Q: What are the two sequences?

A: The target, a VapC ribonuclease from unclassified Chloroflexota: MSRVFVDTSALLALLDRADPRHEPARAAFETLADSELMTHGYVVAETIAVTRRRLGVEGVITLLDDILPVIDVAPVEPAMHVKAQALYRESLSSGTSFVDRVSLAVIERDGITSALALDPDLAGPGLTLLPPP

The starting nanobody, numbered sequentially rather than by an antibody scheme: QVQLVESGGGLVQAGGSLRLSCVVSGSIFGPYSNGWYRQAPGKQRELVAAISSVDSTYYVDSVKGRFTISKDNAKKTVYLQMNSLKPEDTADYFCNLRAILYRDLDVWGQGTQVTVSS

Modelled complex:
Amino acid sequence: MSRVFVDTSALLALLDRADPRHEPARAAFETLADSELMTHGYVVAETIAVTRRRLGVEGVITLLDDILPVIDVAPVEPAMHVKAQALYRESLSSGTSFVDRVSLAVIERDGITSALALDPDLAGPGLTLLPPP
Amino acid sequence: QVQLVESGGGLVQAGGSLRLSCVVSGSIFGPYSNGWYRQAPGKQRELVAAISSVDSTYYVDSVKGRFTISKDNAKKTVYLQMNSLKPEDTADYFCNLRAILYRDLDVWGQGTQVTVSS
């Protein structure tokens, strides 16, 4: 089974029932129930922070206890952090976040071809976004 | 269909105890969590206690050490043991079941009134 990368945008849409893309995100997660889901620690940190602000403790409990256990969370290695930071510094005008730079590096390193993501900044050749835009 | 039925509310003197029960009917695929919420008159509904799919618990600060959430999977029942009750605990108490990862469930009971007299 190929691994599927999970982005902050998909997790936030899943968690927030008021998001108009909530049901497409939930359905994409359901379709991938037998797939190997993975992400990295900076996505987790970002998602926790945003969830706490927008959805409160209930959202964070759901994220930490019901969602994250089914996702393989890889550490961000020092070399990857440095590479992503340099790329971010070079492209400040693009609007691509630092977390997205780390995500793109993980996707490339691991040969990932599918991502649970609603963020167009992750779109690119060789990567299929779920749910489809 | 998943349904929740609460019981155990009533009138109790300050310092007393009550045990709320929430019977869950139906089948649930995947991880889910249960919570007890309360709503006092003129206030928004607030989370009081939660128990996650991995049996980790959460309590709002005002009830820590006094309230205990637990579940009995054989009886499909979620409990809220409320000890050392205070007048400010007076509210309608609601049981909730939430599943989001593979199914979109957000199920509420009808509520049970708890009144704590001084």
């Amino acid at each position: 089974m190929s691994r599927v990368f999970v982005d902050t945008s998909a997790l936030l849409a899943l968690l927030d029932r008021a998001d108009p893309r909530h049901e497409p995100a939930r359905a994409a997660f359901e379709t991938l129930a037998d797939s190997e889901l993975m992400t990295h620690g900076y996505v987790v940190a970002e998602t926790i922070a945003v969830t706490r602000r927008r959805l409160g403790v209930e959202g964070v409990i759901t994220l930490l206890d019901d969602i994250l256990p089914v996702i393989d969370v890889a550490p961000v290695e020092p070399a990857m952090h440095v590479k992503a930071q340099a790329l971010y510094r070079e492209s400040l005008s693009s609007g691509t976040s630092f977390v997205d730079r780390v995500s793109l590096a993980v996707i490339e390193r691991d040969g990932i071809t599918s991502a649970l993501a609603l963020d167009p900044d992750l779109a690119g050749p060789g990567l299929t976004l779920l749910p489809p835009p | 269909q998943v349904q929740l039925v609460e019981s155990g509310g009533g009138l109790v003197q300050a310092g007393g105890s009550l045990r709320l029960s929430c019977v869950v009917s139906g089948s649930i695929f995947g991880p889910y969590s249960n919570g007890w919420y309360r709503q006092a008159p003129g206030k928004q509904r607030e989370l009081v206690a939660a128990i996650s799919s991995v049996d980790s618990t959460y309590y709002v600060d005002s009830v820590k050490g006094r309230f205990t959430i637990s579940k009995d999977n054989a009886k499909k029942t979620v409990y809220l043991q409320m000890n050392s009750l205070k007048p400010e605990d007076t509210a309608d108490y609601f049981c909730n079941l939430r599943a989001i990862l593979y199914r979109d469930l957000d199920v509420w009971g009808q509520g049970t009134q708890v009144t704590v007299s001084s």

Q: Where does the binder sit?

A: On a mostly helical surface. Its CDR3 covers the target's hydrophobic L14, L15, F29 and V70, beside basic R17 and R26. CDR1, CDR2 and the framework face the target's acidic E58, D65 and D66. All structures and binding effects here are computed, not measured.

Q: Are G35M in CDR1 and D55G in CDR2 together likely to make the binder stickier?

A: Yes, likely stickier. Binder G35 has no steady contact, whereas methionine packs against target E58. Position 55 makes no lasting contact either way, though removing an acid near an acidic surface may help. Neither mutation can take sole credit, and both enter the running best.

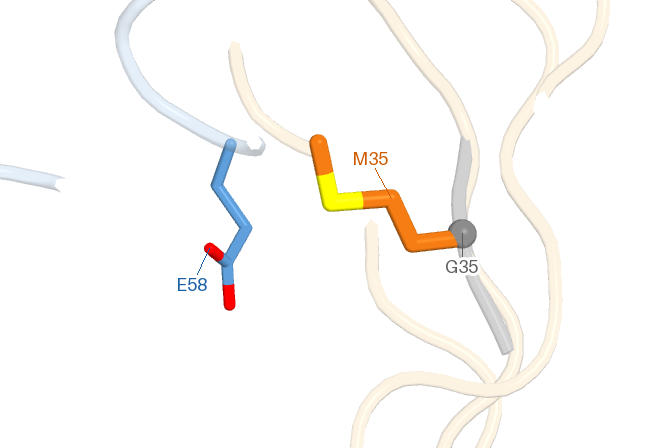
G35M beside target E58, with the old side chain gray, the new one orange and target residues blue. The close-ups each come from a single predicted structure, whose polar contacts are dashed; the description keeps to bonds found in a majority of the models.

Q: Is binding enhanced by L105F in CDR3?

A: No, it is predicted to be essentially unaltered. Leucine only grazes target R17, and the larger ring finds no steady partner. The running best stands.

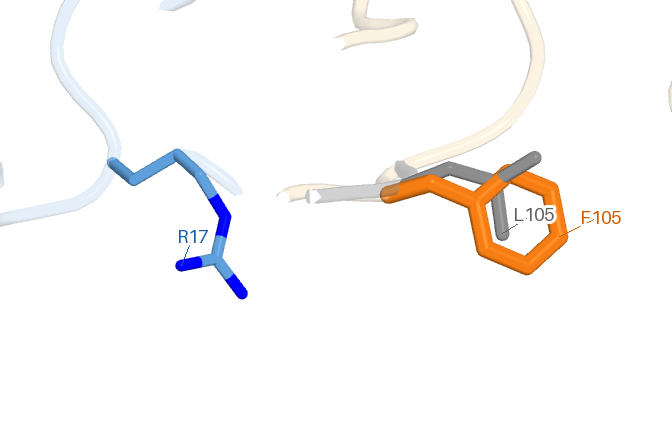
L105F with target R17.

Q: Would I100D in CDR3 disrupt binding?

A: No, predicted binding looks undisturbed. Isoleucine packs against target L14, L15 and T62. Aspartate keeps only T62 but forms a salt bridge with target R17, which may offset the lost hydrophobic contact. Isoleucine stays.

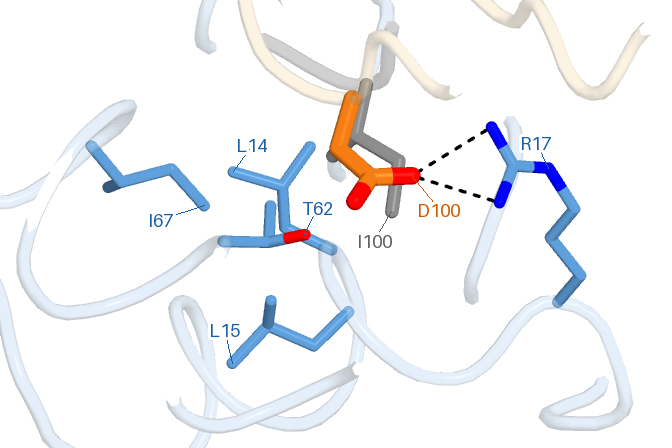
I100D among target L14, L15, R17, T62 and I67.

Q: True or false: Y32R in CDR1 with D104N in CDR3 would boost affinity.

A: False; predicted affinity goes down, so both are dropped. Binder position 32 merely brushes target D66 with either residue. Neutral N104 hydrogen-bonds to target R17 and H22 but loses aspartate's salt bridge to R17. That is a plausible cause, though the pair leaves it unproven.

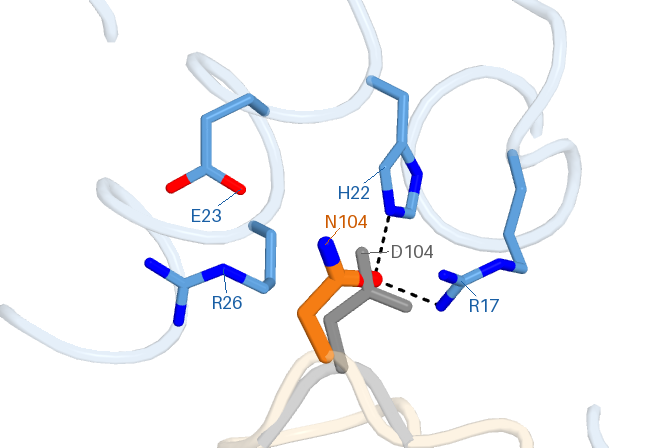
D104N with target R17, H22, E23 and R26.

Q: True or false: relative to the running best, S53K in CDR2 would favor binding.

A: False; it is predicted to disfavor binding strongly. Serine hydrogen-bonds to target D66 and the backbone of D65. With lysine, no reliable binding arrangement emerges. Its charge complements these acids, but its length probably doesn't suit such close contact.

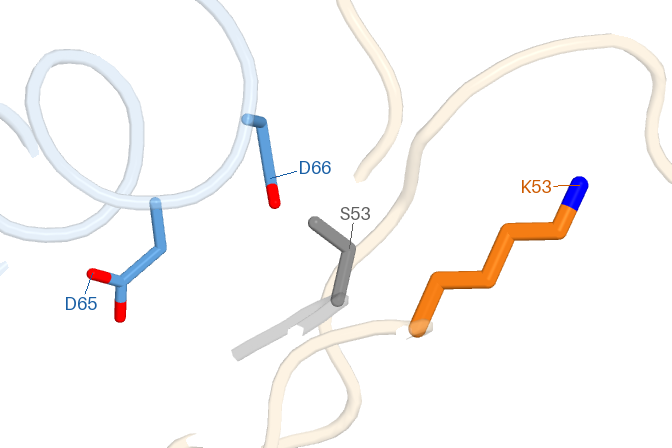
S53K with target D65 and D66.

Q: Quick sanity check on Y32D in CDR1: gain, loss, or wash?

A: A predicted wash. Tyrosine and aspartate both only skim target D66, perhaps too lightly for the added negative charge to matter. Tyrosine stays.

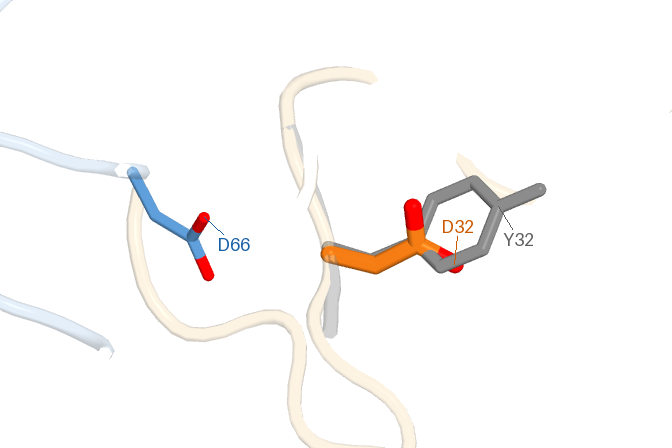
Y32D with target D66.

Q: Is R98G in CDR3 likely to make the binder stickier?

A: No, likely far less sticky. Arginine packs against target E58, and the glycine candidate has no dependable placement on the target. Losing that side chain may both leave a gap and loosen the loop.

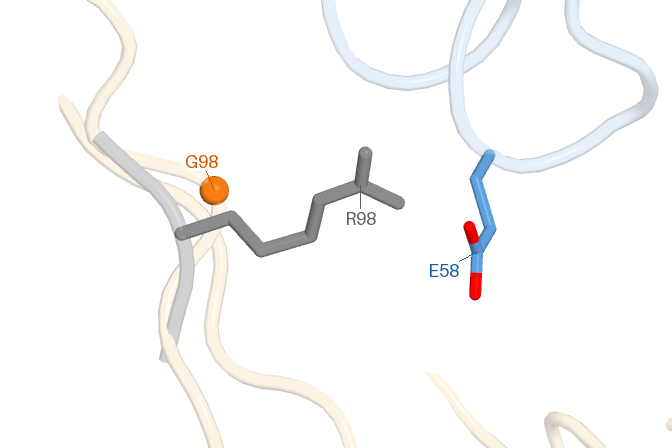
R98G with target E58.

Q: Is binding enhanced by L105Q in CDR3?

A: No, it is essentially unaltered in the prediction. Glutamine grazes target R17 just as leucine does. Together with the phenylalanine result, this suggests a tolerant position at the rim. Leucine remains.

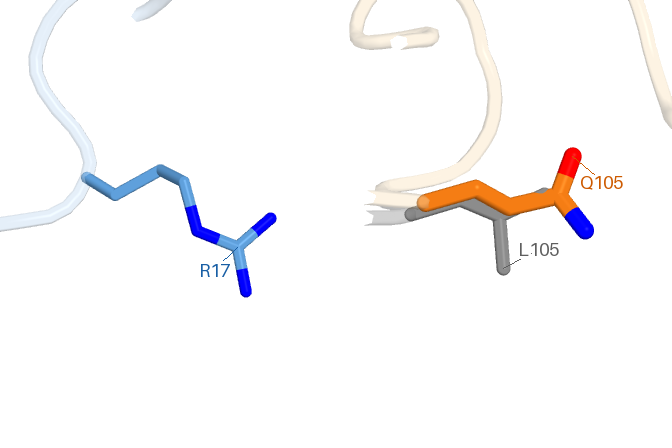
L105Q with target R17.

Q: Would S53K together with S56E, both in CDR2, disrupt binding?

A: Yes, predicted binding is disrupted, though less severely than with S53K alone. Lysine loses serine's hydrogen bonds to target D65 and D66, and binder S52 and V54 also lose contacts with D65. Position 56 hardly reaches D65 with either residue, so the contacts don't explain the milder drop. Neither mutation is kept.

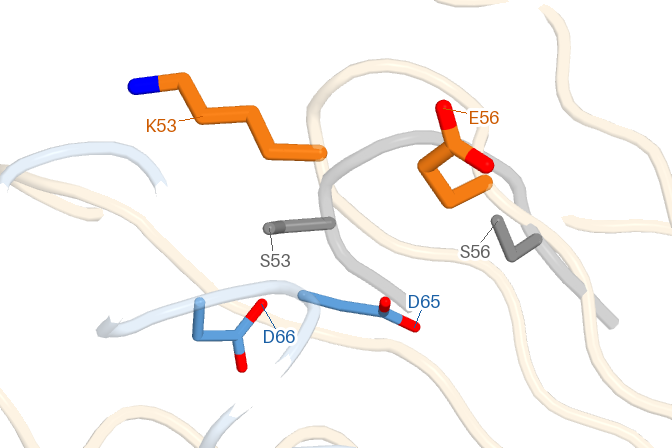
S53K and S56E with target D65 and D66.

Q: True or false: R103P in CDR3 would boost affinity.

A: False; predicted affinity stays level. Arginine lightly touches target R26, while proline has no steady contact. Binder A99 gains a backbone hydrogen bond to target R17 and binder Y102 loses one to R26, among other shifts that may cancel out. The running best is unchanged.

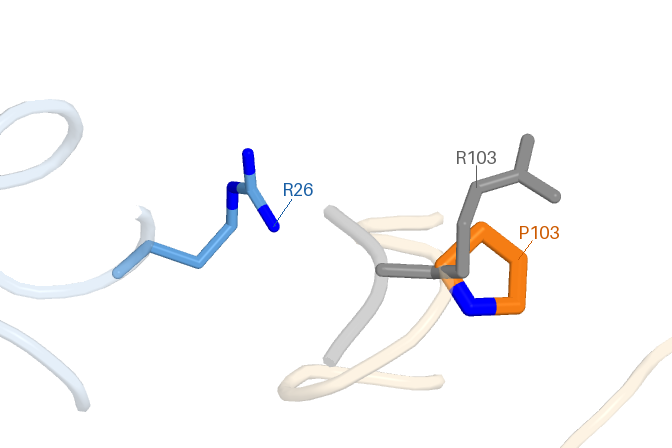
R103P with target R26.

Q: True or false: relative to the running best, Y102F in CDR3 would favor binding.

A: False; it is predicted to disfavor binding, so tyrosine stays. Phenylalanine still packs against target A33 and adds F29, but the backbone hydrogen bond to target R26 disappears. The mutation removes only a side-chain hydroxyl, so these contacts don't fully explain the loss.

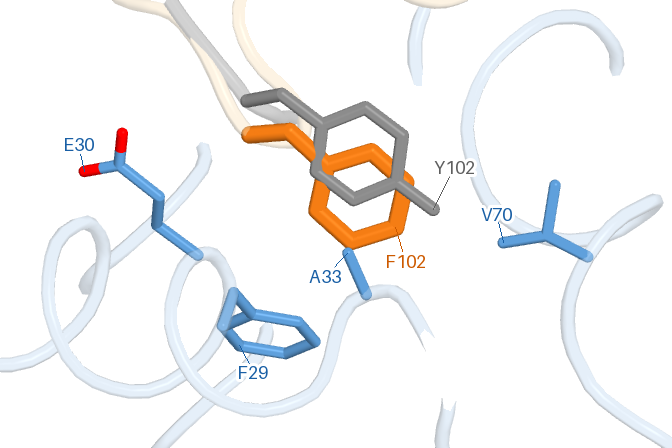
Y102F among target F29, E30, A33 and V70.

Q: Quick sanity check on R103S in CDR3: gain, loss, or wash?

A: A predicted gain, and it joins the running best. Serine gives up arginine's slight contact with target R26. Binder D104 now forms a salt bridge with R26, while binder Y102 loses its backbone bond there. Removing a positive charge beside R26 may help, but proline does that without a gain, so backbone freedom may matter too.

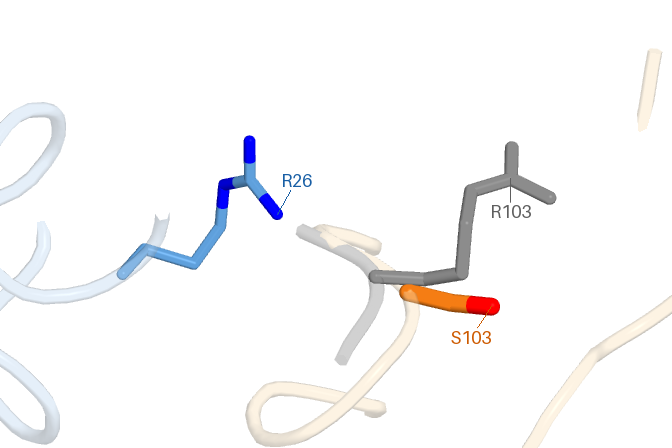
R103S with target R26.

Q: Are M35G in CDR1 and D104Y in CDR3 together likely to make the binder stickier?

A: No, likely much less sticky, with no trustworthy bound arrangement. The pair removes methionine's packing on target E58 and the acid that bridges target R17 and R26 and hydrogen-bonds to H22. Either loss could be responsible, and neither mutation is kept.

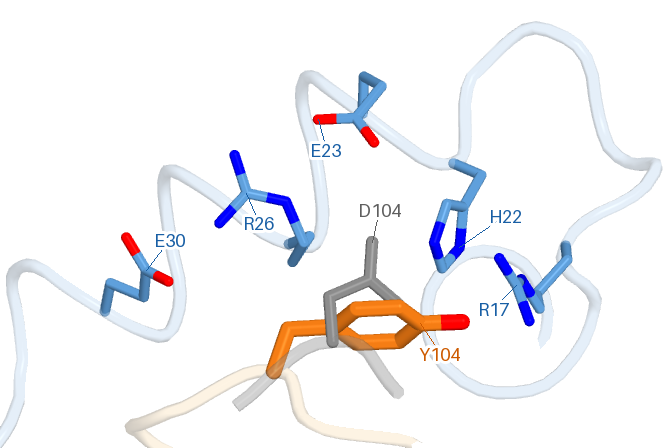
D104Y with target R17, H22, E23, R26 and E30.

Q: Is binding enhanced by S52G in CDR2?

A: Yes, it is predicted to be enhanced, and the running best takes it on. Serine's hydrogen bond to target D65 goes, and glycine only brushes target I61, D65 and D66. However, binder S53, V54 and G55 each gain a backbone hydrogen bond to D65. Removing the side chain probably lets the loop settle around that acid.

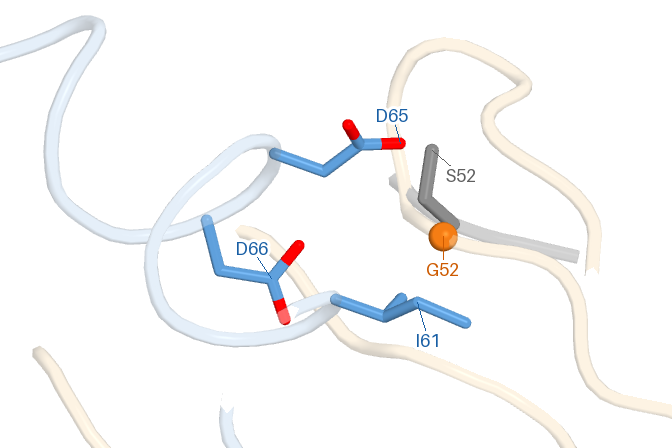
S52G with target I61, D65 and D66.

Q: Would Y32N in CDR1 disrupt binding?

A: No, binding looks undisturbed in the model. Asparagine, like tyrosine, sits at the fringe of target D66 and appears to contribute little. Tyrosine is retained.

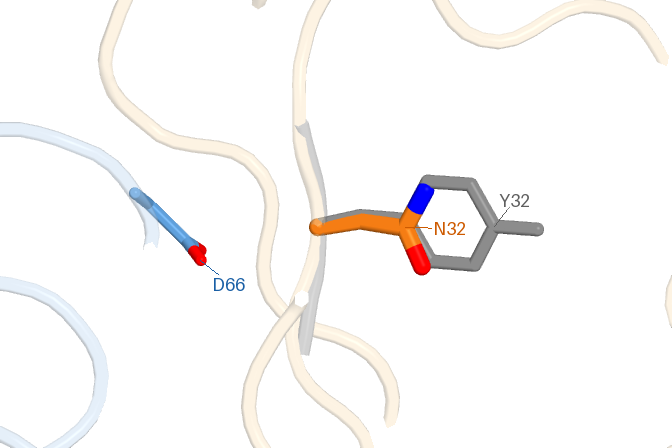
Y32N with target D66.

Q: True or false: G52N in CDR2 would boost affinity.

A: False; predicted affinity falls sharply. Glycine lies lightly against target I61, D65 and D66, whereas asparagine yields no convincing complex. Glycine does best here, then serine, then asparagine, which suggests there is little room.

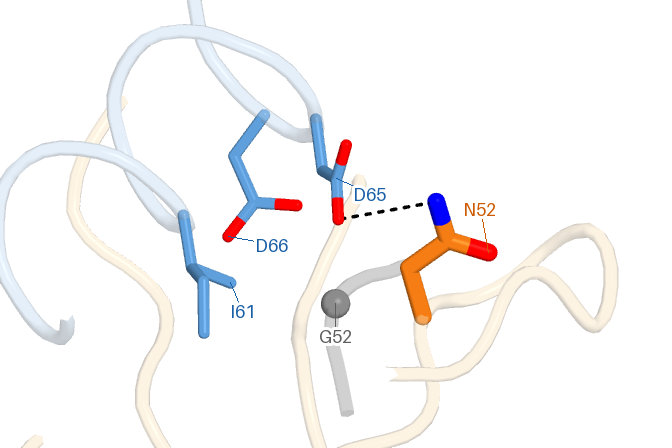
G52N with target I61, D65 and D66.

Q: Which candidate is best overall?

A: The one carrying G35M, S52G, D55G and R103S. It has a confidently modelled interface and is predicted to bind far better than the start.

Its sequence: QVQLVESGGGLVQAGGSLRLSCVVSGSIFGPYSNMWYRQAPGKQRELVAAIGSVGSTYYVDSVKGRFTISKDNAKKTVYLQMNSLKPEDTADYFCNLRAILYSDLDVWGQGTQVTVSS

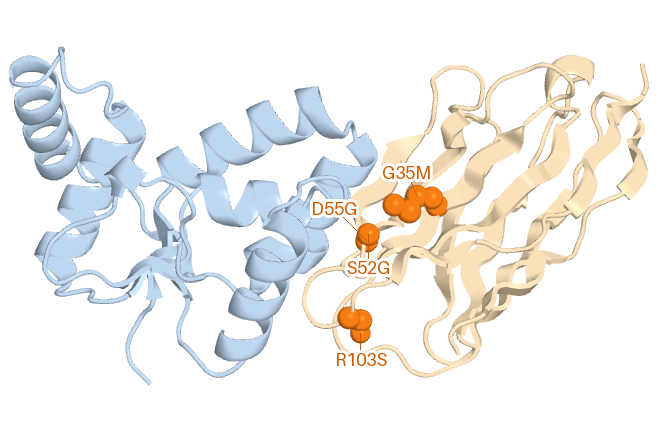
The final complex, with the target pale blue, the binder pale orange and side chains that differ from the start as orange spheres.

Q: What does this target want from a binder?

A: The predictions favor a compact CDR2, with glycine at 52 and serine at 53, whose backbone from 53 to 56 hydrogen-bonds to target D65. Binder S33 and S53 supply hydrogen bonds to target D66. Target E58 is covered by the long side chains of binder M35 and R98, along with framework Y37 and L47.

In CDR3, they favor an acid at 104 for target R17 and R26, serine at 103 and tyrosine at 102. Binder L101 covers target F29 and V70, and I100 covers L14 and L15, although aspartate does about as well at 100. Binder positions 32 and 105 tolerate the single mutations tried.

The predictions argue against bulkier residues at 52 or 53, glycine at 98 and phenylalanine at 102. Removing the acid at 104 also looks risky, though that evidence comes only from paired mutations.